The binder covered a largely hydrophobic patch of a putative quinol monooxygenase from Rhizobium, where a helical stretch met a neighbouring strand, with charged residues around the edge. The starting design was a nanobody that met this surface through CDR3, CDR2 and part of its framework.

Target: MVRLKIHPGKLDEFKRIAADSIRVAREKDTGTIRYDIFLNDNETEAVVYEEFANPAARLEHLANLDGNVAGMLAIVDMQAVVSF

Starting nanobody: QVQLQESGGGLVMTGGSLRLSCAVSGRTSSIKVVAWFRQAPGKEREFVSGMKWDDGKTYSADSVKDRFTISRDKTKNTVYLQMNSLKPEDTAVYYCAASEIGLIYALFDPDLKNYWGQGTQVTVSS

Predicted starting complex, target first:
Amino acid sequence: MVRLKIHPGKLDEFKRIAADSIRVAREKDTGTIRYDIFLNDNETEAVVYEEFANPAARLEHLANLDGNVAGMLAIVDMQAVVSF
Amino acid sequence: QVQLQESGGGLVMTGGSLRLSCAVSGRTSSIKVVAWFRQAPGKEREFVSGMKWDDGKTYSADSVKDRFTISRDKTKNTVYLQMNSLKPEDTAVYYCAASEIGLIYALFDPDLKNYWGQGTQVTVSS
């Protein structure tokens, strides 16, 4: 589970990158079981819920999303990655 | 094994500049990603700026991208953070981090082997 605190004024860019990340995971990943992004009610924070078949599937996912993560780092505070 | 040691922190007036250094020793050829993080009192640790070691591509938080520049010297195995136009909100302990995996996300993943320095204090006074 990954927590994201969205920088002020960056919600639209966040939503674009989030939607693209979900599409990339769906189209490119082979072992991702779940990749969901949830906004809180006032749209200032998000939680990413991730589930992978095995460690190799996780590394595949991270590689597929590397560019999107780079874009996110400019506009969010990314906190505490919790793996399941 | 890889070890990281930060230096260059200190007290500086608002508007001033500092250059942080991070010396990388041990199996230095295995490092693929480097970054600076910071943690202010009462706040969570946050990403500041990072770099892909091989091609030099950089990534910075929007709040610092016009003022801070990450760089490296491959021959000295040293990472730098040039900090200009410093503000009181930049006051924090600054940490150098590195990963042997060539993905910037690796630095955020507790299940992957990452290397961290002990941190260097930067204090920006009014």

All structures and binding effects described here were predicted by computation, and none was measured in a laboratory. Numbering is sequential along each chain and follows no antibody scheme. Every mutation was in the binder, and each mutant was built on and compared with the reference, the best design up to that point.

## Mutant 1: L103V/P110I

In CDR3, L103 lay against target L62, A63 and D66, while P110 had no lasting contact. Predicted affinity fell. V103 kept those partners and I110 reached target V82, but binder I104 lost target V69. The shorter valine may have supported the loop less well.

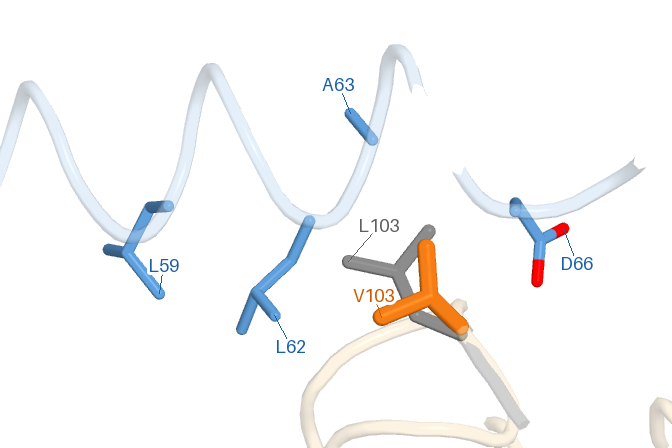
L103V beside target L59, L62, A63 and D66, with the old side chain gray, the new one orange and the target's residues blue. Throughout, dashed lines are the polar contacts of just the one model drawn; the discussion ignores those that don't recur across predictions.

## Mutant 2: G102A/D109T

G102 grazed target D66, and D109, also in CDR3, formed a salt bridge with target R58. The mutant scored below the reference. A102 still only grazed D66, and T109 brushed target R58 and L62. Possibly the lost charge pair went uncompensated, or the loop needed glycine's flexibility.

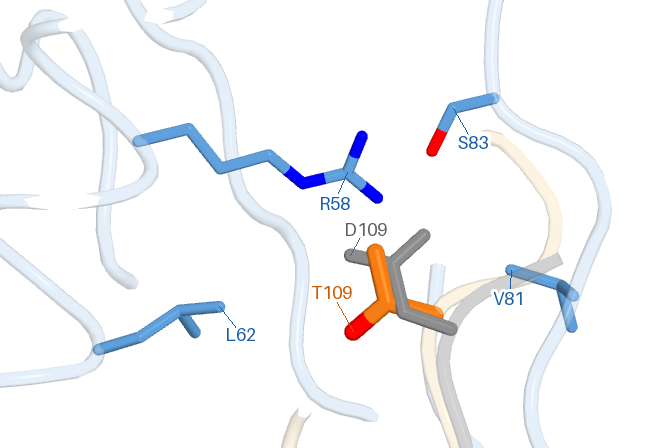
D109T with target R58, L62, V81 and S83.

## Mutant 3: L103F/D111W

L103 rested on the target helix, and D111 lightly touched target R58 and S83. Predicted affinity dropped. F103 kept leucine's partners, W111 lay against R58, and binder F108 gained target Q79, so the contacts did not explain the decline.

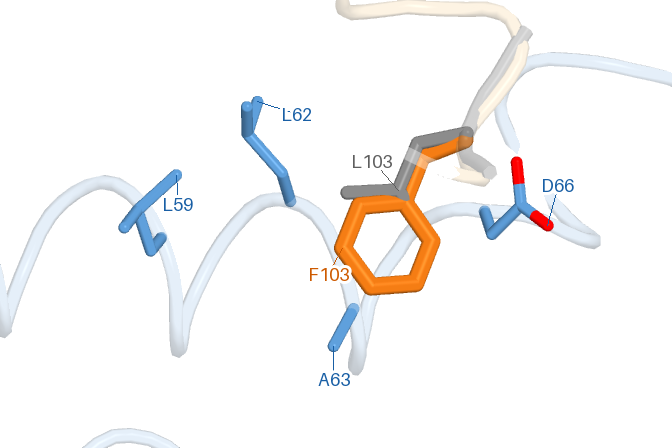
L103F with target L59, L62, A63 and D66.

## Mutant 4: Y105W/D109H

Y105 sat among target L62, V69, M78 and V81, and D109 paired with target R58. This mutant scored far below the reference and could not be placed reliably on the target. Tryptophan may have been too bulky, though the acidic partner of R58 was removed too.

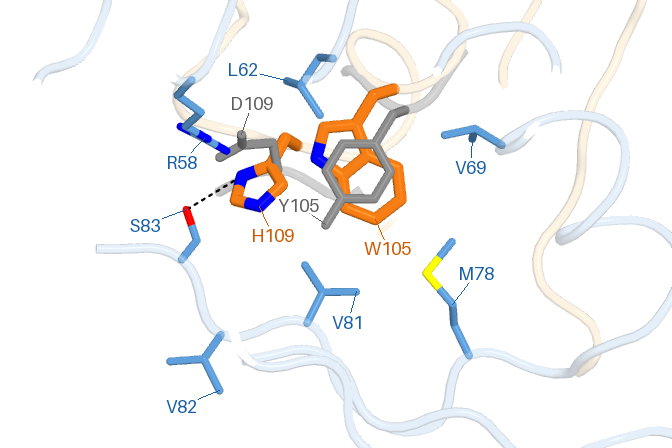
Y105W/D109H with target R58, L62, V69, M78 and V81 to S83.

## Mutant 5: G102H/L103E

Both original residues bordered target D66, and L103 also covered target L62 and A63. Predicted affinity fell sharply, and the binding geometry was uncertain. Glutamate would have brought negative charge near D66, and histidine might have crowded the loop.

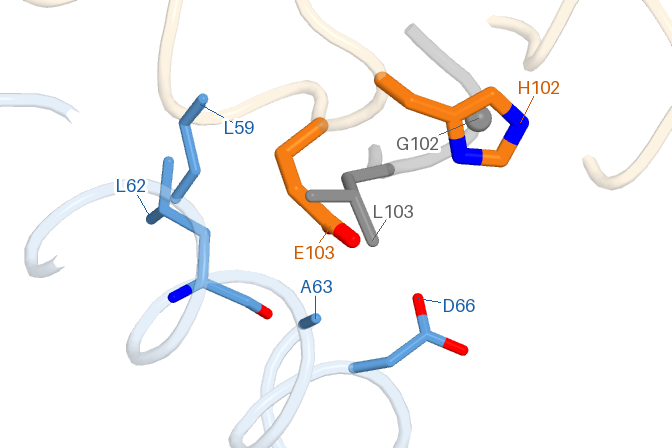
G102H/L103E with target L59, L62, A63 and D66.

## Mutant 6: Y105L/F108W

Y105 occupied the hollow around target L62, V69 and M78, while F108 covered target L73 and M78. Predicted affinity rose, and this mutant became the reference. L105 retained those three partners. W108 kept phenylalanine's contacts and added a hydrogen bond to the M78 backbone, which an indole NH can donate and a phenyl ring cannot. That bond may have helped, although binder I104 lost its backbone hydrogen bond to target D66.

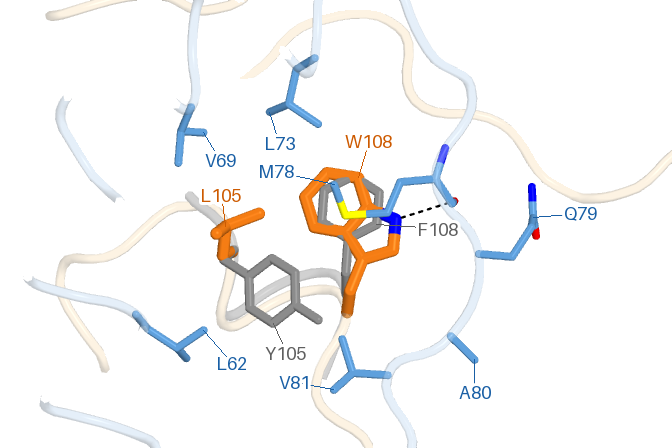
Y105L/F108W with target L62, V69, L73 and M78 to V81.

## Mutant 7: Y59F/L105M

Y59 in CDR2 lay on target V69, A70 and L73, and L105 touched target L62, V69 and M78. The mutant scored above the reference and replaced it. F59 kept A70 and L73, and M105 kept leucine's partners. Binder I104 regained its hydrogen bond to target D66 and packed on D66 and A70, leaving L73. Flexible methionine may have let the loop settle, and phenylalanine may have suited the nonpolar surface.

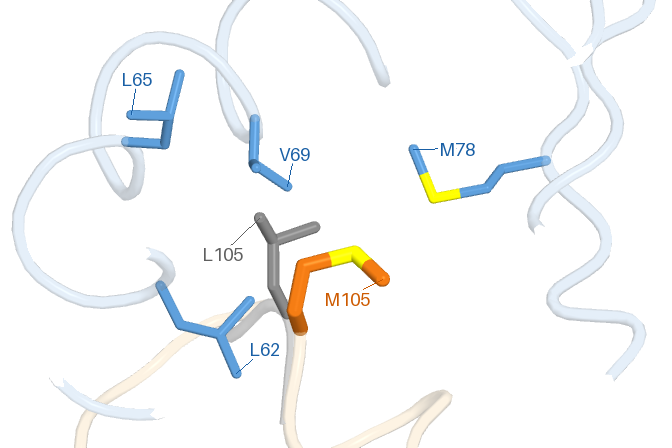
L105M with target L62, L65, V69 and M78.

## Mutant 8: L103H/D111Y

L103 now touched target L62 and A63, while D111 had no persistent partner. Predicted affinity fell steeply. H103 hydrogen-bonded to target D66 and the L62 backbone, and Y111 found no steady contact. However, binder K52 and I104 both lost their bonds to D66, suggesting that histidine had displaced more valuable interactions.

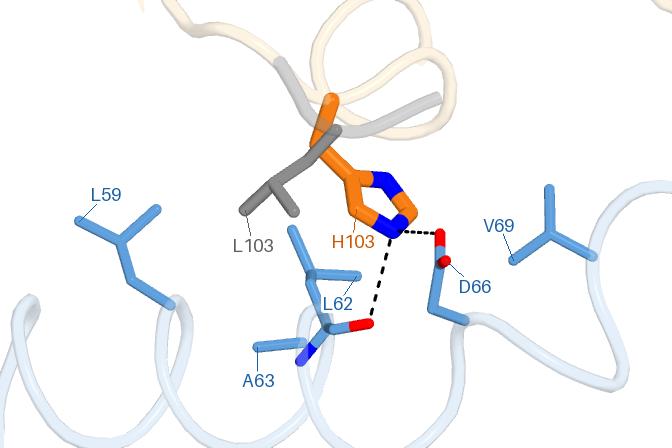
L103H with target L59, L62, A63, D66 and V69.

## Mutant 9: K52V/P110I

K52 in CDR2 formed a salt bridge with target D66, whereas P110 had no regular partner. The result scored far below the reference. V52 made no stable contact, and binder I104 also let go of D66. I110 reached target V82, but this probably could not offset leaving the aspartate unpaired.

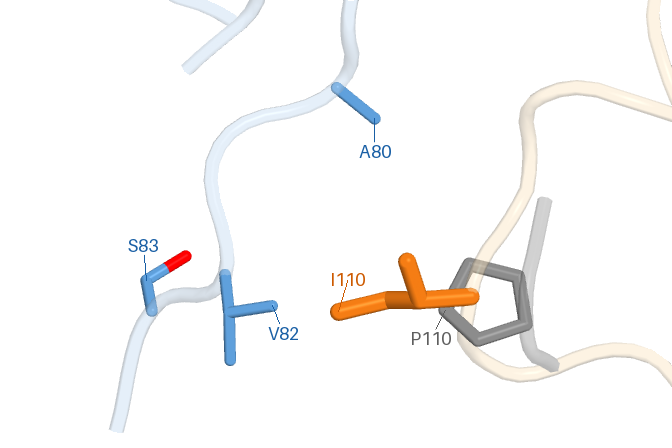
P110I with target A80, V82 and S83.

## Mutant 10: K52Y/D109G

K52 and D109 formed salt bridges with target D66 and R58, respectively. A large fall in predicted affinity followed, and no dependable binding arrangement emerged. Removing both charge pairs was a plausible cause, and glycine may also have loosened CDR3.

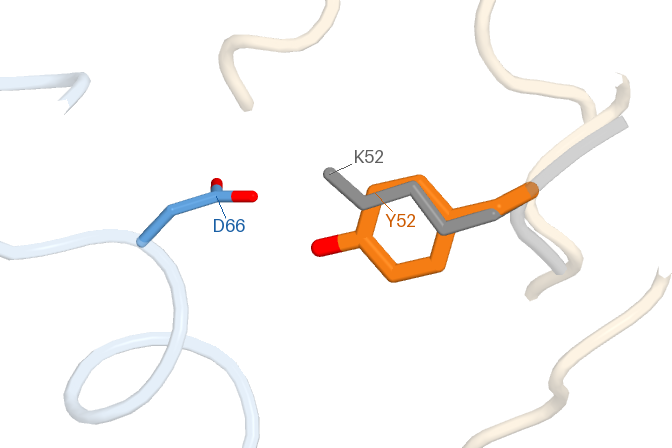
K52Y near target D66, with the mutant laid onto the earlier design's pose.

## Mutant 11: M105I/D111Q

M105 nestled against target L62, V69 and M78, and D111 lacked a steady contact. The mutant scored below the reference. I105 kept the same partners and Q111 touched target R58, while binder E44 lost target Q79. The stiffer, β-branched isoleucine may have fitted the hollow less well.

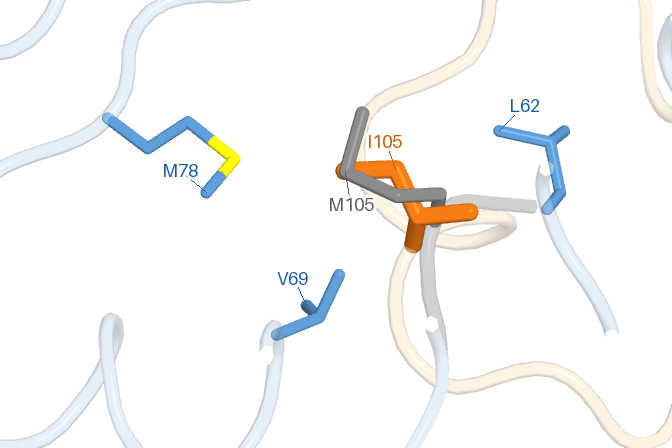
M105I with target L62, V69 and M78.

## Mutant 12: W108V/L112K

W108 covered target L73, M78 and A80 and hydrogen-bonded to the M78 backbone, while L112 touched target L59. Predicted affinity declined. The binder shifted, V108 retained only L73, and K112 had no lasting contact. Reduced hydrophobic coverage and the missing hydrogen bond were likely contributors.

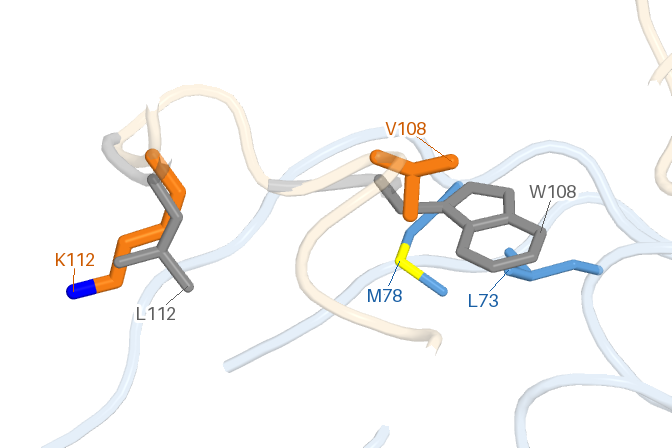
W108V/L112K with target L73 and M78, with the old binder laid onto the new pose.

## Mutant 13: L103I/P110I

L103 contacted target L62 and A63, and P110 had no stable partner. Predicted affinity dropped sharply. I103 kept both contacts and added target D66, while I110 only skimmed target V81. Binder I104 lost packing on target D66 and A70, and binder F59 lost target L73. Branching at 103 or removing the proline may have reshaped the loop.

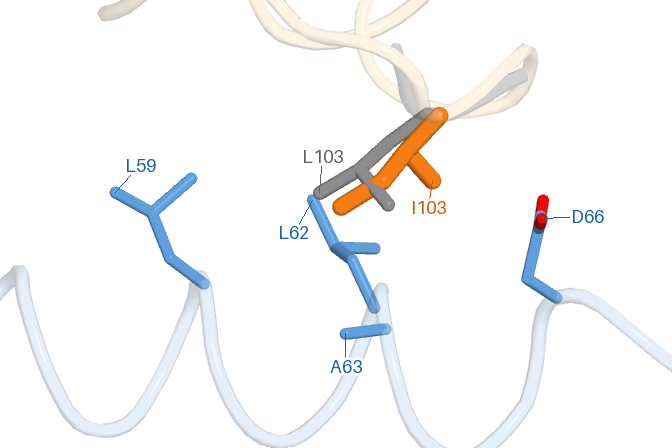
L103I with target L59, L62, A63 and D66.

## Mutant 14: D109L/N114Q

D109 paired with target R58, and N114 in CDR3 made no sustained contact. This mutant scored above the reference and was carried forward. L109 only brushed target R58, L62 and A80, and Q114 had no steady partner. The contacts offered little explanation, but the salt bridge from 109 was evidently dispensable. Binder D111 paired with R58 in this design and may have compensated.

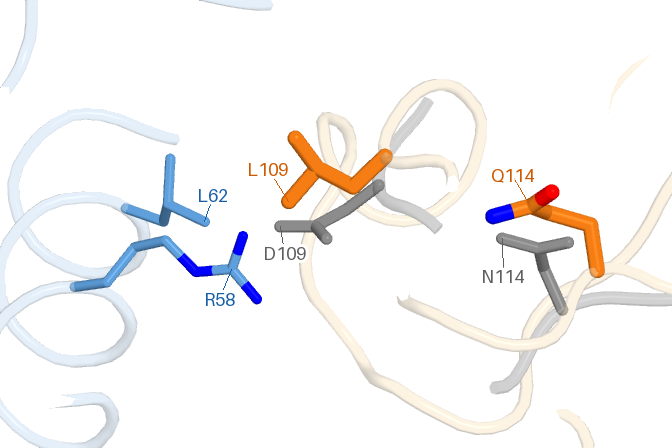
D109L/N114Q with target R58 and L62.

## Mutant 15: F59Y/L109D

These mutations restored two starting residues, where F59 covered target A70 and L73 and L109 grazed target R58, L62 and A80. Predicted affinity fell markedly. D109 recovered its salt bridge with R58, but the binder moved and Y59 lost steady contact. Binder F47 left target L73, and binder K52 parted from target D66. The restored charge pair apparently could not make up for these losses.

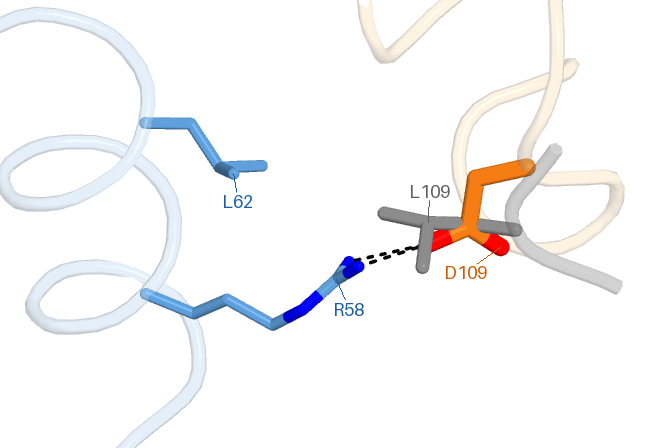
L109D with target R58 and L62.

## Mutant 16: W108Y/L112F

W108 lay on target L73, M78 and Q79 and bonded to the M78 backbone, while L112 just reached target R58. Predicted affinity was essentially unchanged, and the reference was retained. Y108 kept L73 and M78 without the hydrogen bond, and F112 packed against target L59 and L62. A gain at 112 may have balanced a loss at 108.

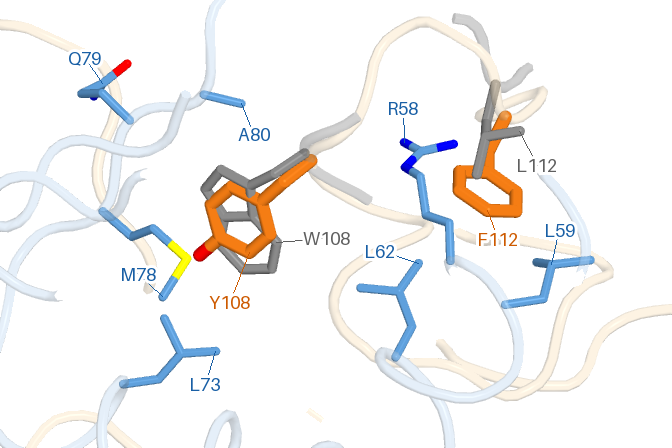
W108Y/L112F with target R58, L59, L62, L73 and M78 to A80.

## Mutant 17: F59W/G102L

F59 rested on target A70 and L73, and G102 skimmed target D66. The mutant scored below the reference. W59 found no additional partners, and L102 made no steady contact. Neither larger side chain added coverage, and replacing glycine may have strained the loop.

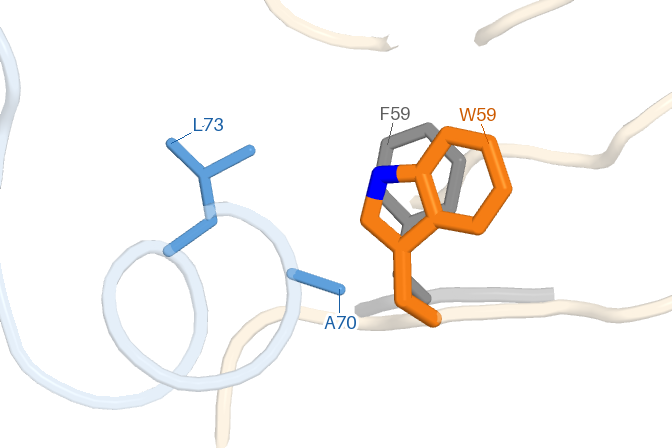
F59W with target A70 and L73.

## What the predictions favored

The best design was mutant 14, which carried Y59F/Y105M/F108W/D109L/N114Q. It scored far above the starting nanobody, and its interface was modelled with confidence.

Final nanobody: QVQLQESGGGLVMTGGSLRLSCAVSGRTSSIKVVAWFRQAPGKEREFVSGMKWDDGKTFSADSVKDRFTISRDKTKNTVYLQMNSLKPEDTAVYYCAASEIGLIMALWLPDLKQYWGQGTQVTVSS

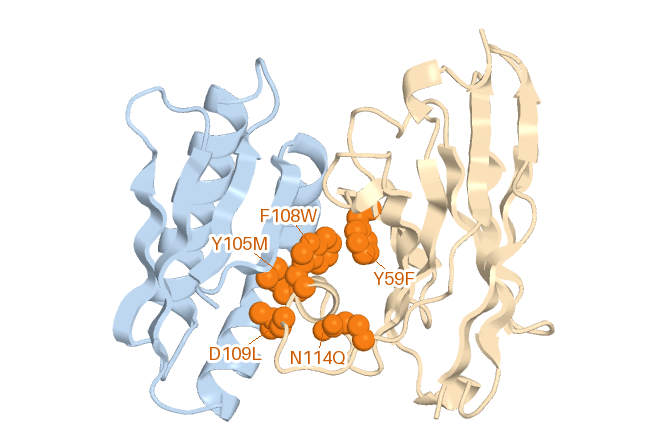
The final complex, with the target pale blue, the binder pale orange and the side chains that differ from the start as orange spheres.

Because mutations came in pairs, individual preferences remained inferences. The predictions favored hydrophobic coverage of target L62, V69, A70, L73 and M78. In the binder, this meant a flexible nonpolar side chain at 105, leucine at 103, isoleucine at 104, phenylalanine at 47 and 59, and an aromatic at 108, where tryptophan could also bond to the target backbone.

Around that core, the favored design held target D66 with binder K52 and the I104 backbone, target K10 with binder D62, and target R58 with binder D111, leaving 109 free to be leucine. The predictions argued against replacing binder K52, G102, L103 or P110, shrinking 108 to valine, or enlarging 105 to tryptophan. They also disfavored new contacts gained at the expense of the existing bonds to target D66.